The surface that the nanobody covered on this target, the protein component of ribonuclease P from a Bacillota bacterium, ran from a helix rich in basic residues onto neighboring strands bearing valine and tyrosine side chains.

Target sequence: MKVGRLTKNREFRQVYKQGQAYVGRYVVLYVLPRQSSKVTRTGFTVGKKVGGAVQRNRVRRRLKEAYGLLKPRIRAGYDLVFVARPRALTVRFQVLREEVRFLCTRAKLLIIKEGPISG

Starting nanobody: QVQLVESGGGLVQTGGSLRLSCAASGRNDFVALLGWFRQAPGKEREFVSSILWFVDITFYANSVKGRFTISRDNAKNTVYLQMNSLKAEDTAVYYCAASSGLTPNGPNWDSMKYWGQGTQVTVSS

In silico complex, binder last:
């Protein structure tokens, strides 16, 4: 599974305009299905209310890292945007990671293991 | 439930200005989107403007772009619509609407679940 990056303002705005929002305490996840796409693309938004440039870059890197741990299990065919809420600045990484996983689970983005082995 | 109350409507002359307010109350910690719609007599309700709660992203109908500005006050759970350079065709009942999520494959305002009672805006002459 390959994961691309959203880089253009138009791409982010389309996800915000048409995507489904999943709201967490530290992160909001926007999900826009792209049924014809063979890849999932991601973007990370950290607004000025989170802090100064250094602080925003740190939060962005932590979000990218948290998502990166899940990326191998993420279904193809989506545009995703993760938006940091101000409280993301001070949250412990493990808590942030668990919330990213929780939001991806709620959005049904994780690859489900085919066929249970047990009966 | 989310409850929305509009205020600030009234009678104004063409070229004038009005500011509408929409106060959100109740279980609004999951509101992701607020917007304004309007309905003139005998016409379908139409989108005016929306704002995403968690990002500084706004949307406007082409007919109001450059004249109307949507904004919010996080401390008051309130969304505003500043309407400048008003025209006769802006006469309508203006509704505030909210949603906890956005629908796929369409404009995000198509998924509005909570609606206010409306406030009348009348632009004369």

All structures here were modeled, and every effect on binding is a prediction drawn from them, not a measurement. Numbering is sequential along each chain, with no antibody scheme. Replacements were always in the nanobody, and the contact partners named belong to the target.

The first candidate changed valine 55 to tyrosine in CDR2 and proline 107 to aspartate in CDR3. Val55 had packed against Tyr16 and Val83, while Pro107 grazed Lys17. The pair was predicted to destabilize the complex severely. No reliable pose emerged. Tyrosine may have been too large for the valine's place, though neither replacement was tested alone.

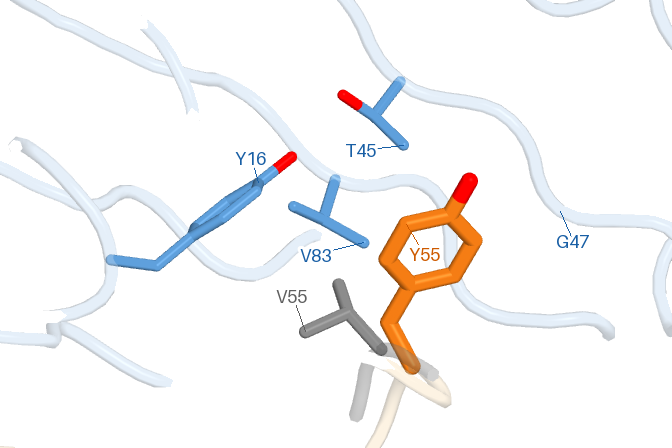
Valine 55 to tyrosine near target Tyr16 and Val83, with the old side chain gray, the new one orange and target residues blue. Only one of the repeated predictions is pictured each time, with dashes for its possible hydrogen bonds; a bond that most other predictions lack is treated as absent in the text.

Next, CDR3 received glycine 106 to threonine and asparagine 108 to aspartate. Gly106 had brushed Lys17 and Gln18, and Asn108 had hydrogen-bonded to the backbone of Tyr16 and Lys17. Predicted stability was essentially unchanged. Neither new residue held a steady contact, but the nanobody's Gly101 gained a backbone hydrogen bond to Gln20 and its Thr103 packed against Lys17 and Gln18, perhaps compensating.

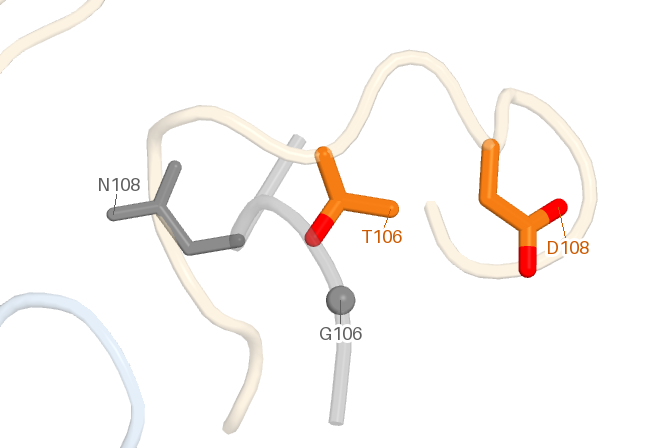
Glycine 106 to threonine and asparagine 108 to aspartate, with no target residue near enough to draw.

Alanine 32 to phenylalanine in CDR1 came with leucine 52 to valine in CDR2. The alanine had lightly touched Ala21 and Val23, and the leucine had rested on Tyr16. Modeling predicted that these would destabilize the complex. The pose was uncertain, so crowding by the ring and loss of the leucine's reach both remained conjectures.

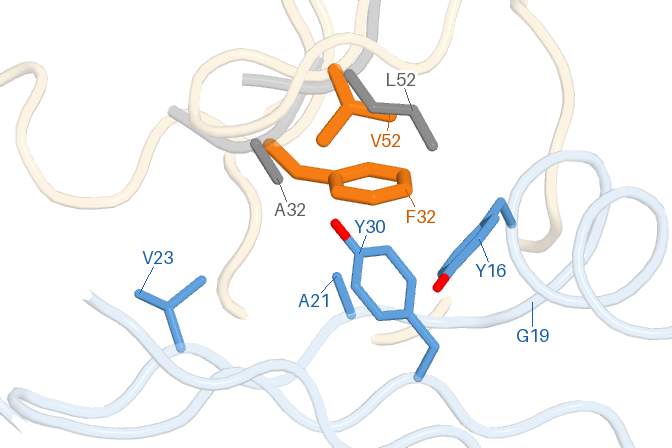
Alanine 32 to phenylalanine and leucine 52 to valine, with target Tyr16, Ala21, Val23 and Tyr30.

Another candidate combined glycine 101 to glutamine with proline 104 to leucine in CDR3. Gly101 had skimmed Gln20 and Ala21, and Pro104 had skimmed Gln18 and Gln20. This combination was expected to destabilize the complex. It could not be placed with confidence, possibly because the loop's shape had altered.

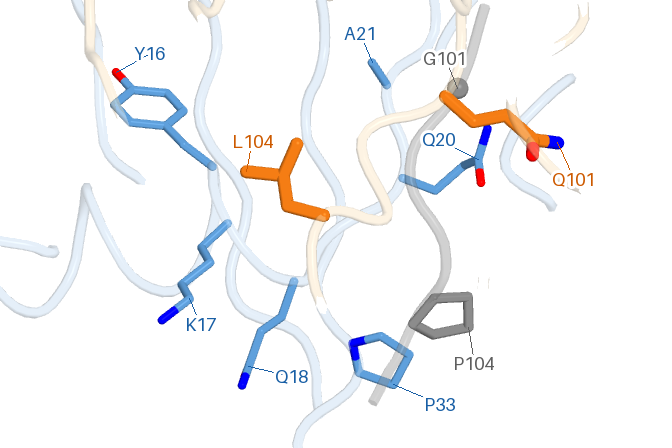
Glycine 101 to glutamine and proline 104 to leucine, with target Gln18, Gln20 and Ala21.

In the same loop, threonine 103 to glycine accompanied glycine 106 to arginine. Thr103 had made faint contact with Gln18, Gly19 and Gln20, and Gly106 with Lys17 and Gln18. The two were predicted to stabilize the complex, and both entered the running best. Gly103 only brushed Ala21 and Tyr22, and the new arginine only brushed Lys17. Such light contacts explained little, though the loop may have settled differently, since its Gly101 now formed a backbone hydrogen bond with Val23.

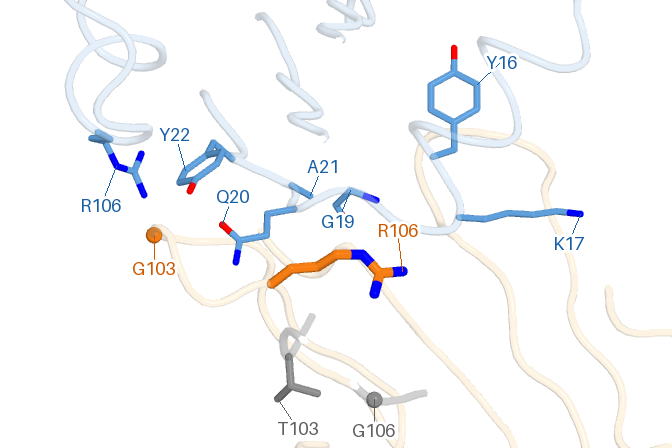
Threonine 103 to glycine and glycine 106 to arginine, with target Lys17, Gln20, Ala21 and Tyr22.

On that background came phenylalanine 30 to tryptophan in CDR1 and glycine 101 to leucine. Phe30 had packed against Val23 and Gly24, and Gly101 had its backbone bond to Val23. The prediction was a destabilized complex. Trp30 merely grazed Val23, and Leu101 traded the bond for weak contacts with Gln20, Ala21 and Val23. The added bulk may have prevented a close approach.

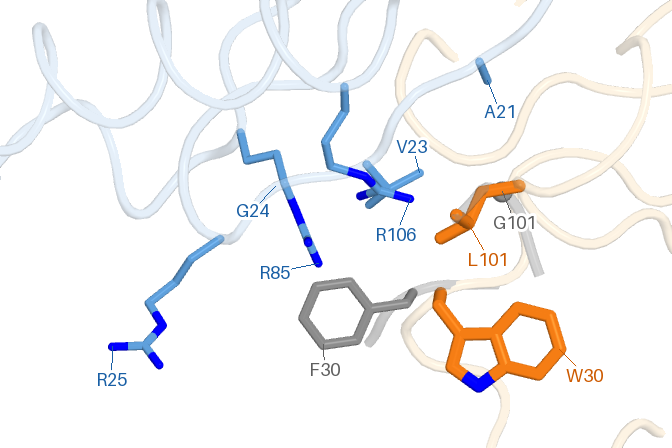
Phenylalanine 30 to tryptophan and glycine 101 to leucine, with target Ala21, Val23 and Gly24.

Phenylalanine 30 to glycine removed the ring lying on Val23 and Gly24, while tryptophan 53 to leucine replaced a CDR2 residue with no steady partner. Modeled stability stayed about level. Gly30 skimmed Val23 and Leu53 skimmed Lys49. The nanobody's Asp56 gained a salt bridge with Lys49 and its Thr58 a backbone hydrogen bond to Arg13, which may have offset the lost packing.

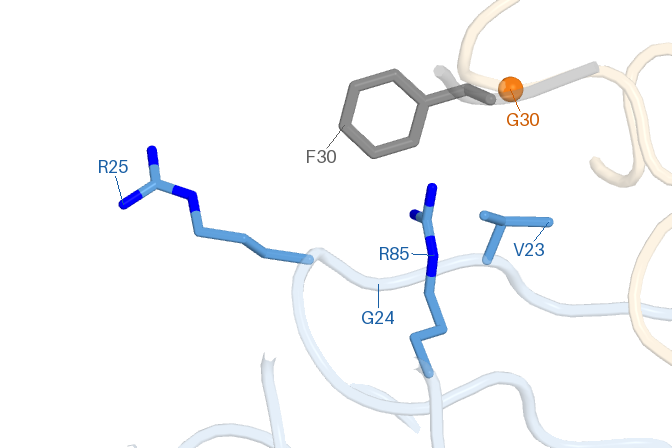
Phenylalanine 30 to glycine, with target Val23, Gly24, Arg25 and Arg85.

Alanine 32 to glycine was paired with phenylalanine 59 to aspartate in CDR2. Ala32 had just reached Val23, whereas Phe59 had packed against Lys17. Together they were predicted to destabilize the complex greatly. No dependable pose was found. A ring can cover the hydrocarbon stem of a lysine, and an opposite charge may have been a poor substitute, although the glycine could also have loosened CDR1.

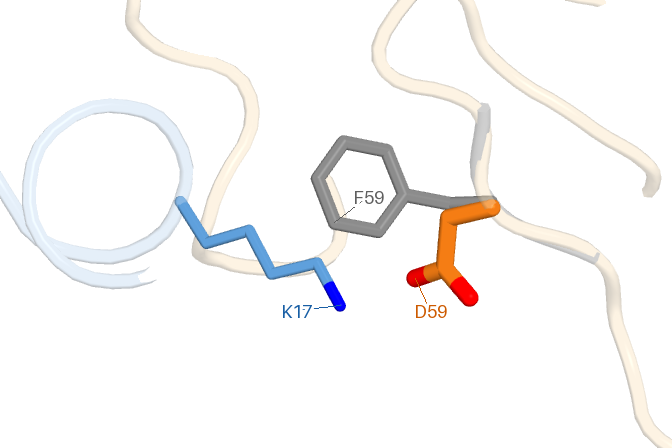
Phenylalanine 59 to aspartate beside target Lys17.

Leucine 52 to valine returned, now with leucine 102 to tryptophan in CDR3. Leu52 had lain against Tyr16, and Leu102 had grazed the target's Arg106. These replacements were computed to destabilize the complex. The pose shifted: Val52 packed against Tyr16 and Tyr30, Trp102 made a backbone hydrogen bond to Gln20, and the nanobody's Thr58 and Phe59 engaged Arg13. Those gains did not explain the result.

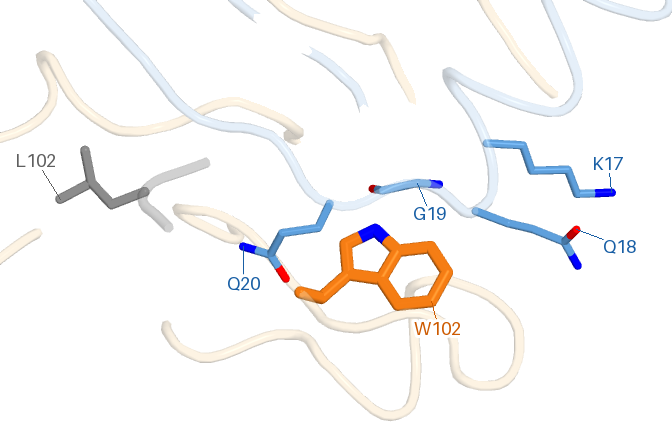
Leucine 102 to tryptophan, with target Lys17, Gln18, Gly19 and Gln20.

Asparagine 105 to aspartate altered a CDR3 residue that lightly touched Gln20. On its own, it was predicted to destabilize the complex. The aspartate had no steady contact, suggesting that even near a basic surface an added negative charge needed a partner.

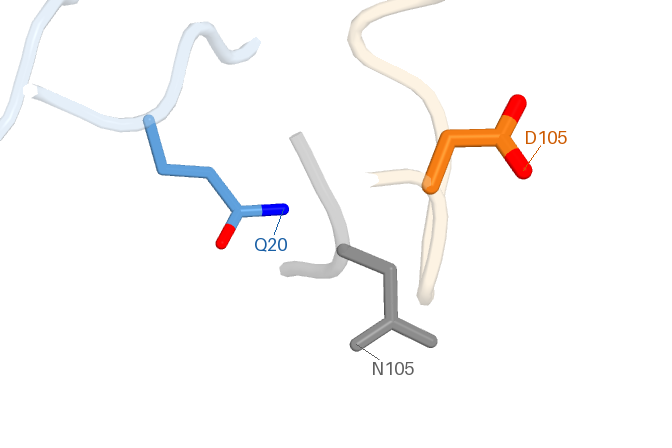
Asparagine 105 to aspartate near target Gln20.

Glycine 101 to serine and proline 104 to valine followed. Gly101 had bonded to the Val23 backbone, and Pro104 had brushed Gln20. Little change in stability was predicted. Ser101 lost the bond but grazed the target's Ala21, Tyr22, Val23 and Arg106, while Val104 still brushed Gln20. Position 101 seemed to accept a small side chain more readily than glutamine or leucine.

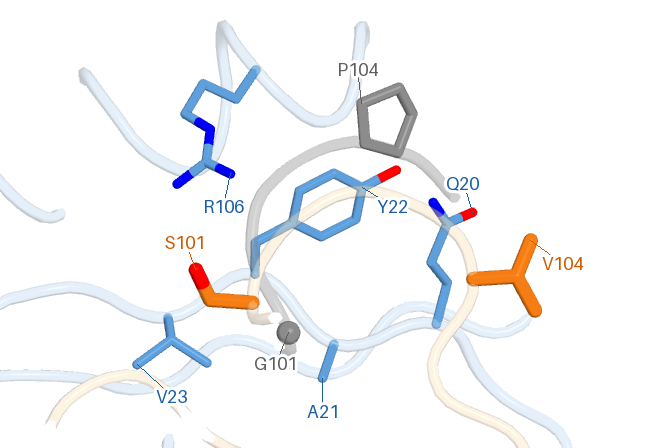
Glycine 101 to serine and proline 104 to valine, with target Gln20, Ala21, Tyr22 and Val23.

Glycine 103 to tryptophan was tried alone, where the glycine had skimmed Ala21 and Tyr22. It was expected to destabilize the complex. Although the ring packed against Gln20, the loop probably benefited more from glycine's compactness and backbone freedom.

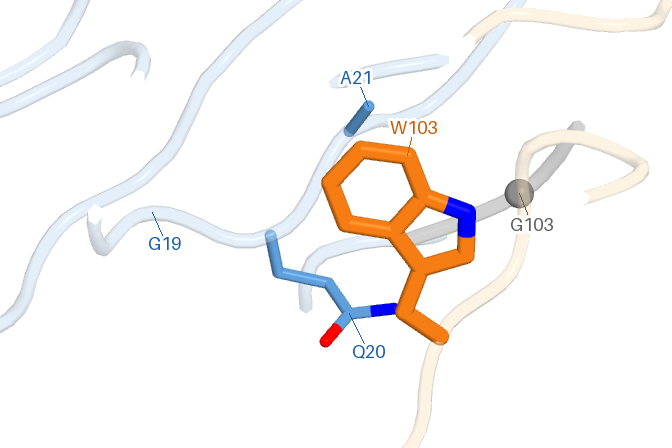
Glycine 103 to tryptophan, with target Gly19, Gln20 and Ala21.

Leucine 52 to aspartate put a charge where the leucine had packed against Tyr16. This single replacement was predicted to stabilize the complex and joined the running best. Asp52 packed against Tyr30 and hydrogen-bonded to it, and the nanobody's Asp56 gained a backbone hydrogen bond to Arg13. A carboxylate can accept a bond from a tyrosine hydroxyl, which leucine and valine cannot, and that likely contributed.

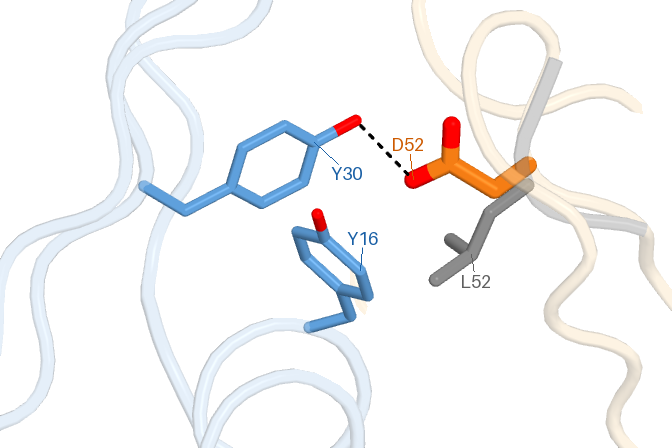
Leucine 52 to aspartate, with target Tyr16 and Tyr30.

Leucine 102 to glycine was then combined with proline 107 to leucine. Leu102 had by now packed against the target's Tyr22 and Arg106, while Pro107 had no steady partner. Modeling predicted that the pair would stabilize the complex, and both were carried forward. Gly102 hydrogen-bonded through its backbone to Gln20 and to the backbone of Ala21, whereas Leu107 made no lasting contact. Glycine plausibly let the main chain lie closer than leucine or tryptophan had, though removing the proline may also have mattered.

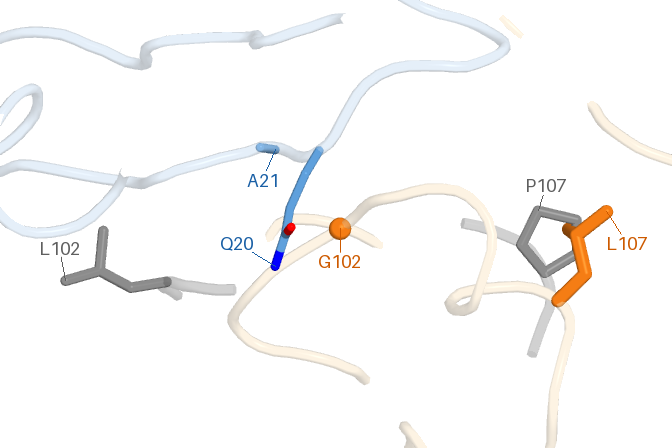
Leucine 102 to glycine and proline 107 to leucine, with target Gln20 and Ala21.

In CDR1, asparagine 28 to threonine and valine 31 to threonine changed residues without steady target contacts. A strongly destabilized complex was predicted. Neither threonine engaged the target, so the contacts offered no explanation, and an effect on loop shape was only a possibility.

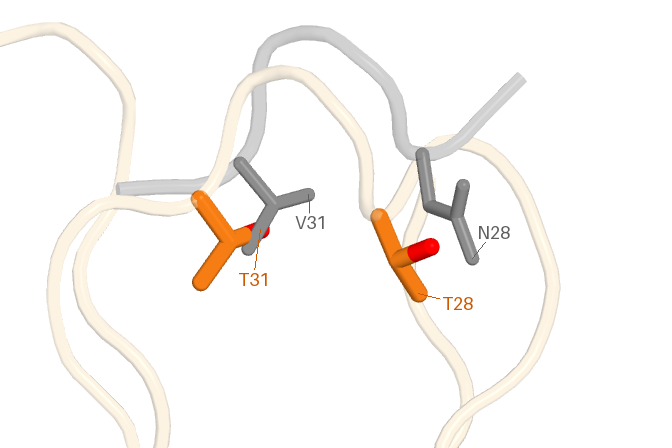
Asparagine 28 to threonine and valine 31 to threonine, with no target residue within drawing range.

Valine 55 to threonine came with lysine 113 to asparagine in CDR3. Val55 had nestled against Tyr16, Tyr30 and Val83, while Lys113 had no stable contact. The pair was predicted to destabilize the complex. Thr55 kept the tyrosines but lost Val83, and Asn113 remained unengaged. Exchanging a methyl for a hydroxyl probably suited this nonpolar spot poorly, although the effect was not isolated.

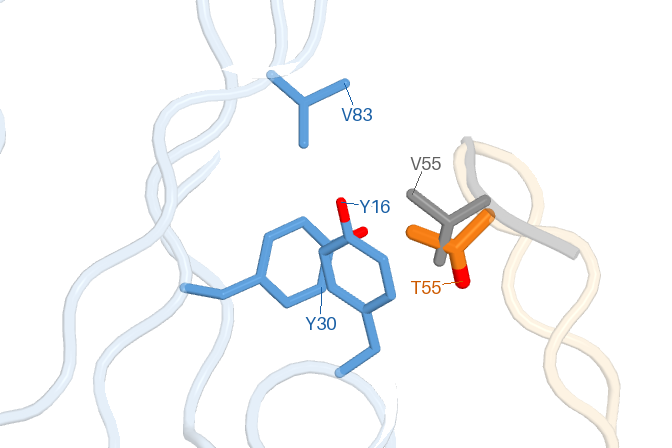
Valine 55 to threonine, with target Tyr16, Tyr30 and Val83.

The overall best design carried Asp52, Gly102, Gly103, Arg106 and Leu107. It was predicted to form a far more stable complex than the starting nanobody, with moderate confidence in the modeled interface.

Final nanobody: QVQLVESGGGLVQTGGSLRLSCAASGRNDFVALLGWFRQAPGKEREFVSSIDWFVDITFYANSVKGRFTISRDNAKNTVYLQMNSLKAEDTAVYYCAASSGGGPNRLNWDSMKYWGQGTQVTVSS

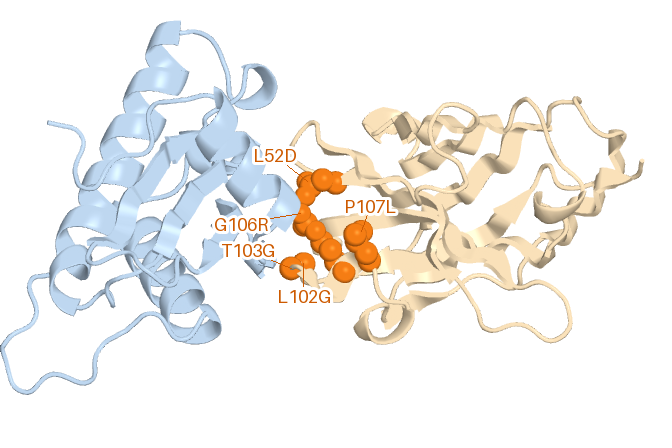
The final complex, with the target pale blue, the nanobody pale orange and side chains differing from the start as orange spheres.

For this target, the predictions favored a largely nonpolar CDR2 with a well-placed polar partner. The nanobody's Val55, small and hydrophobic, fitted against Tyr16, Tyr30 and Val83, while its Asp52 hydrogen-bonded to Tyr30. Its Phe59 covered Lys17. Its Phe54 lay on Val23, Val28 and Arg85, its Ile57 on Arg13, Tyr16 and Lys17, and its Asp29 paired with Arg87, though those positions were never varied.

In CDR3, the predictions favored a small residue at 101 and glycines at 102 and 103, whose backbones bonded to the target's Gly19, Gln20 and Ala21. The nanobody's Arg106 reached the backbone of Tyr16. They disfavored bulk at nanobody positions 101 to 103 and aspartate at 105. With less certainty, because those replacements came in pairs, they also argued against enlarging Val55 or making it polar, removing the ring at 59, and disturbing CDR1 at 28, 31 or 32.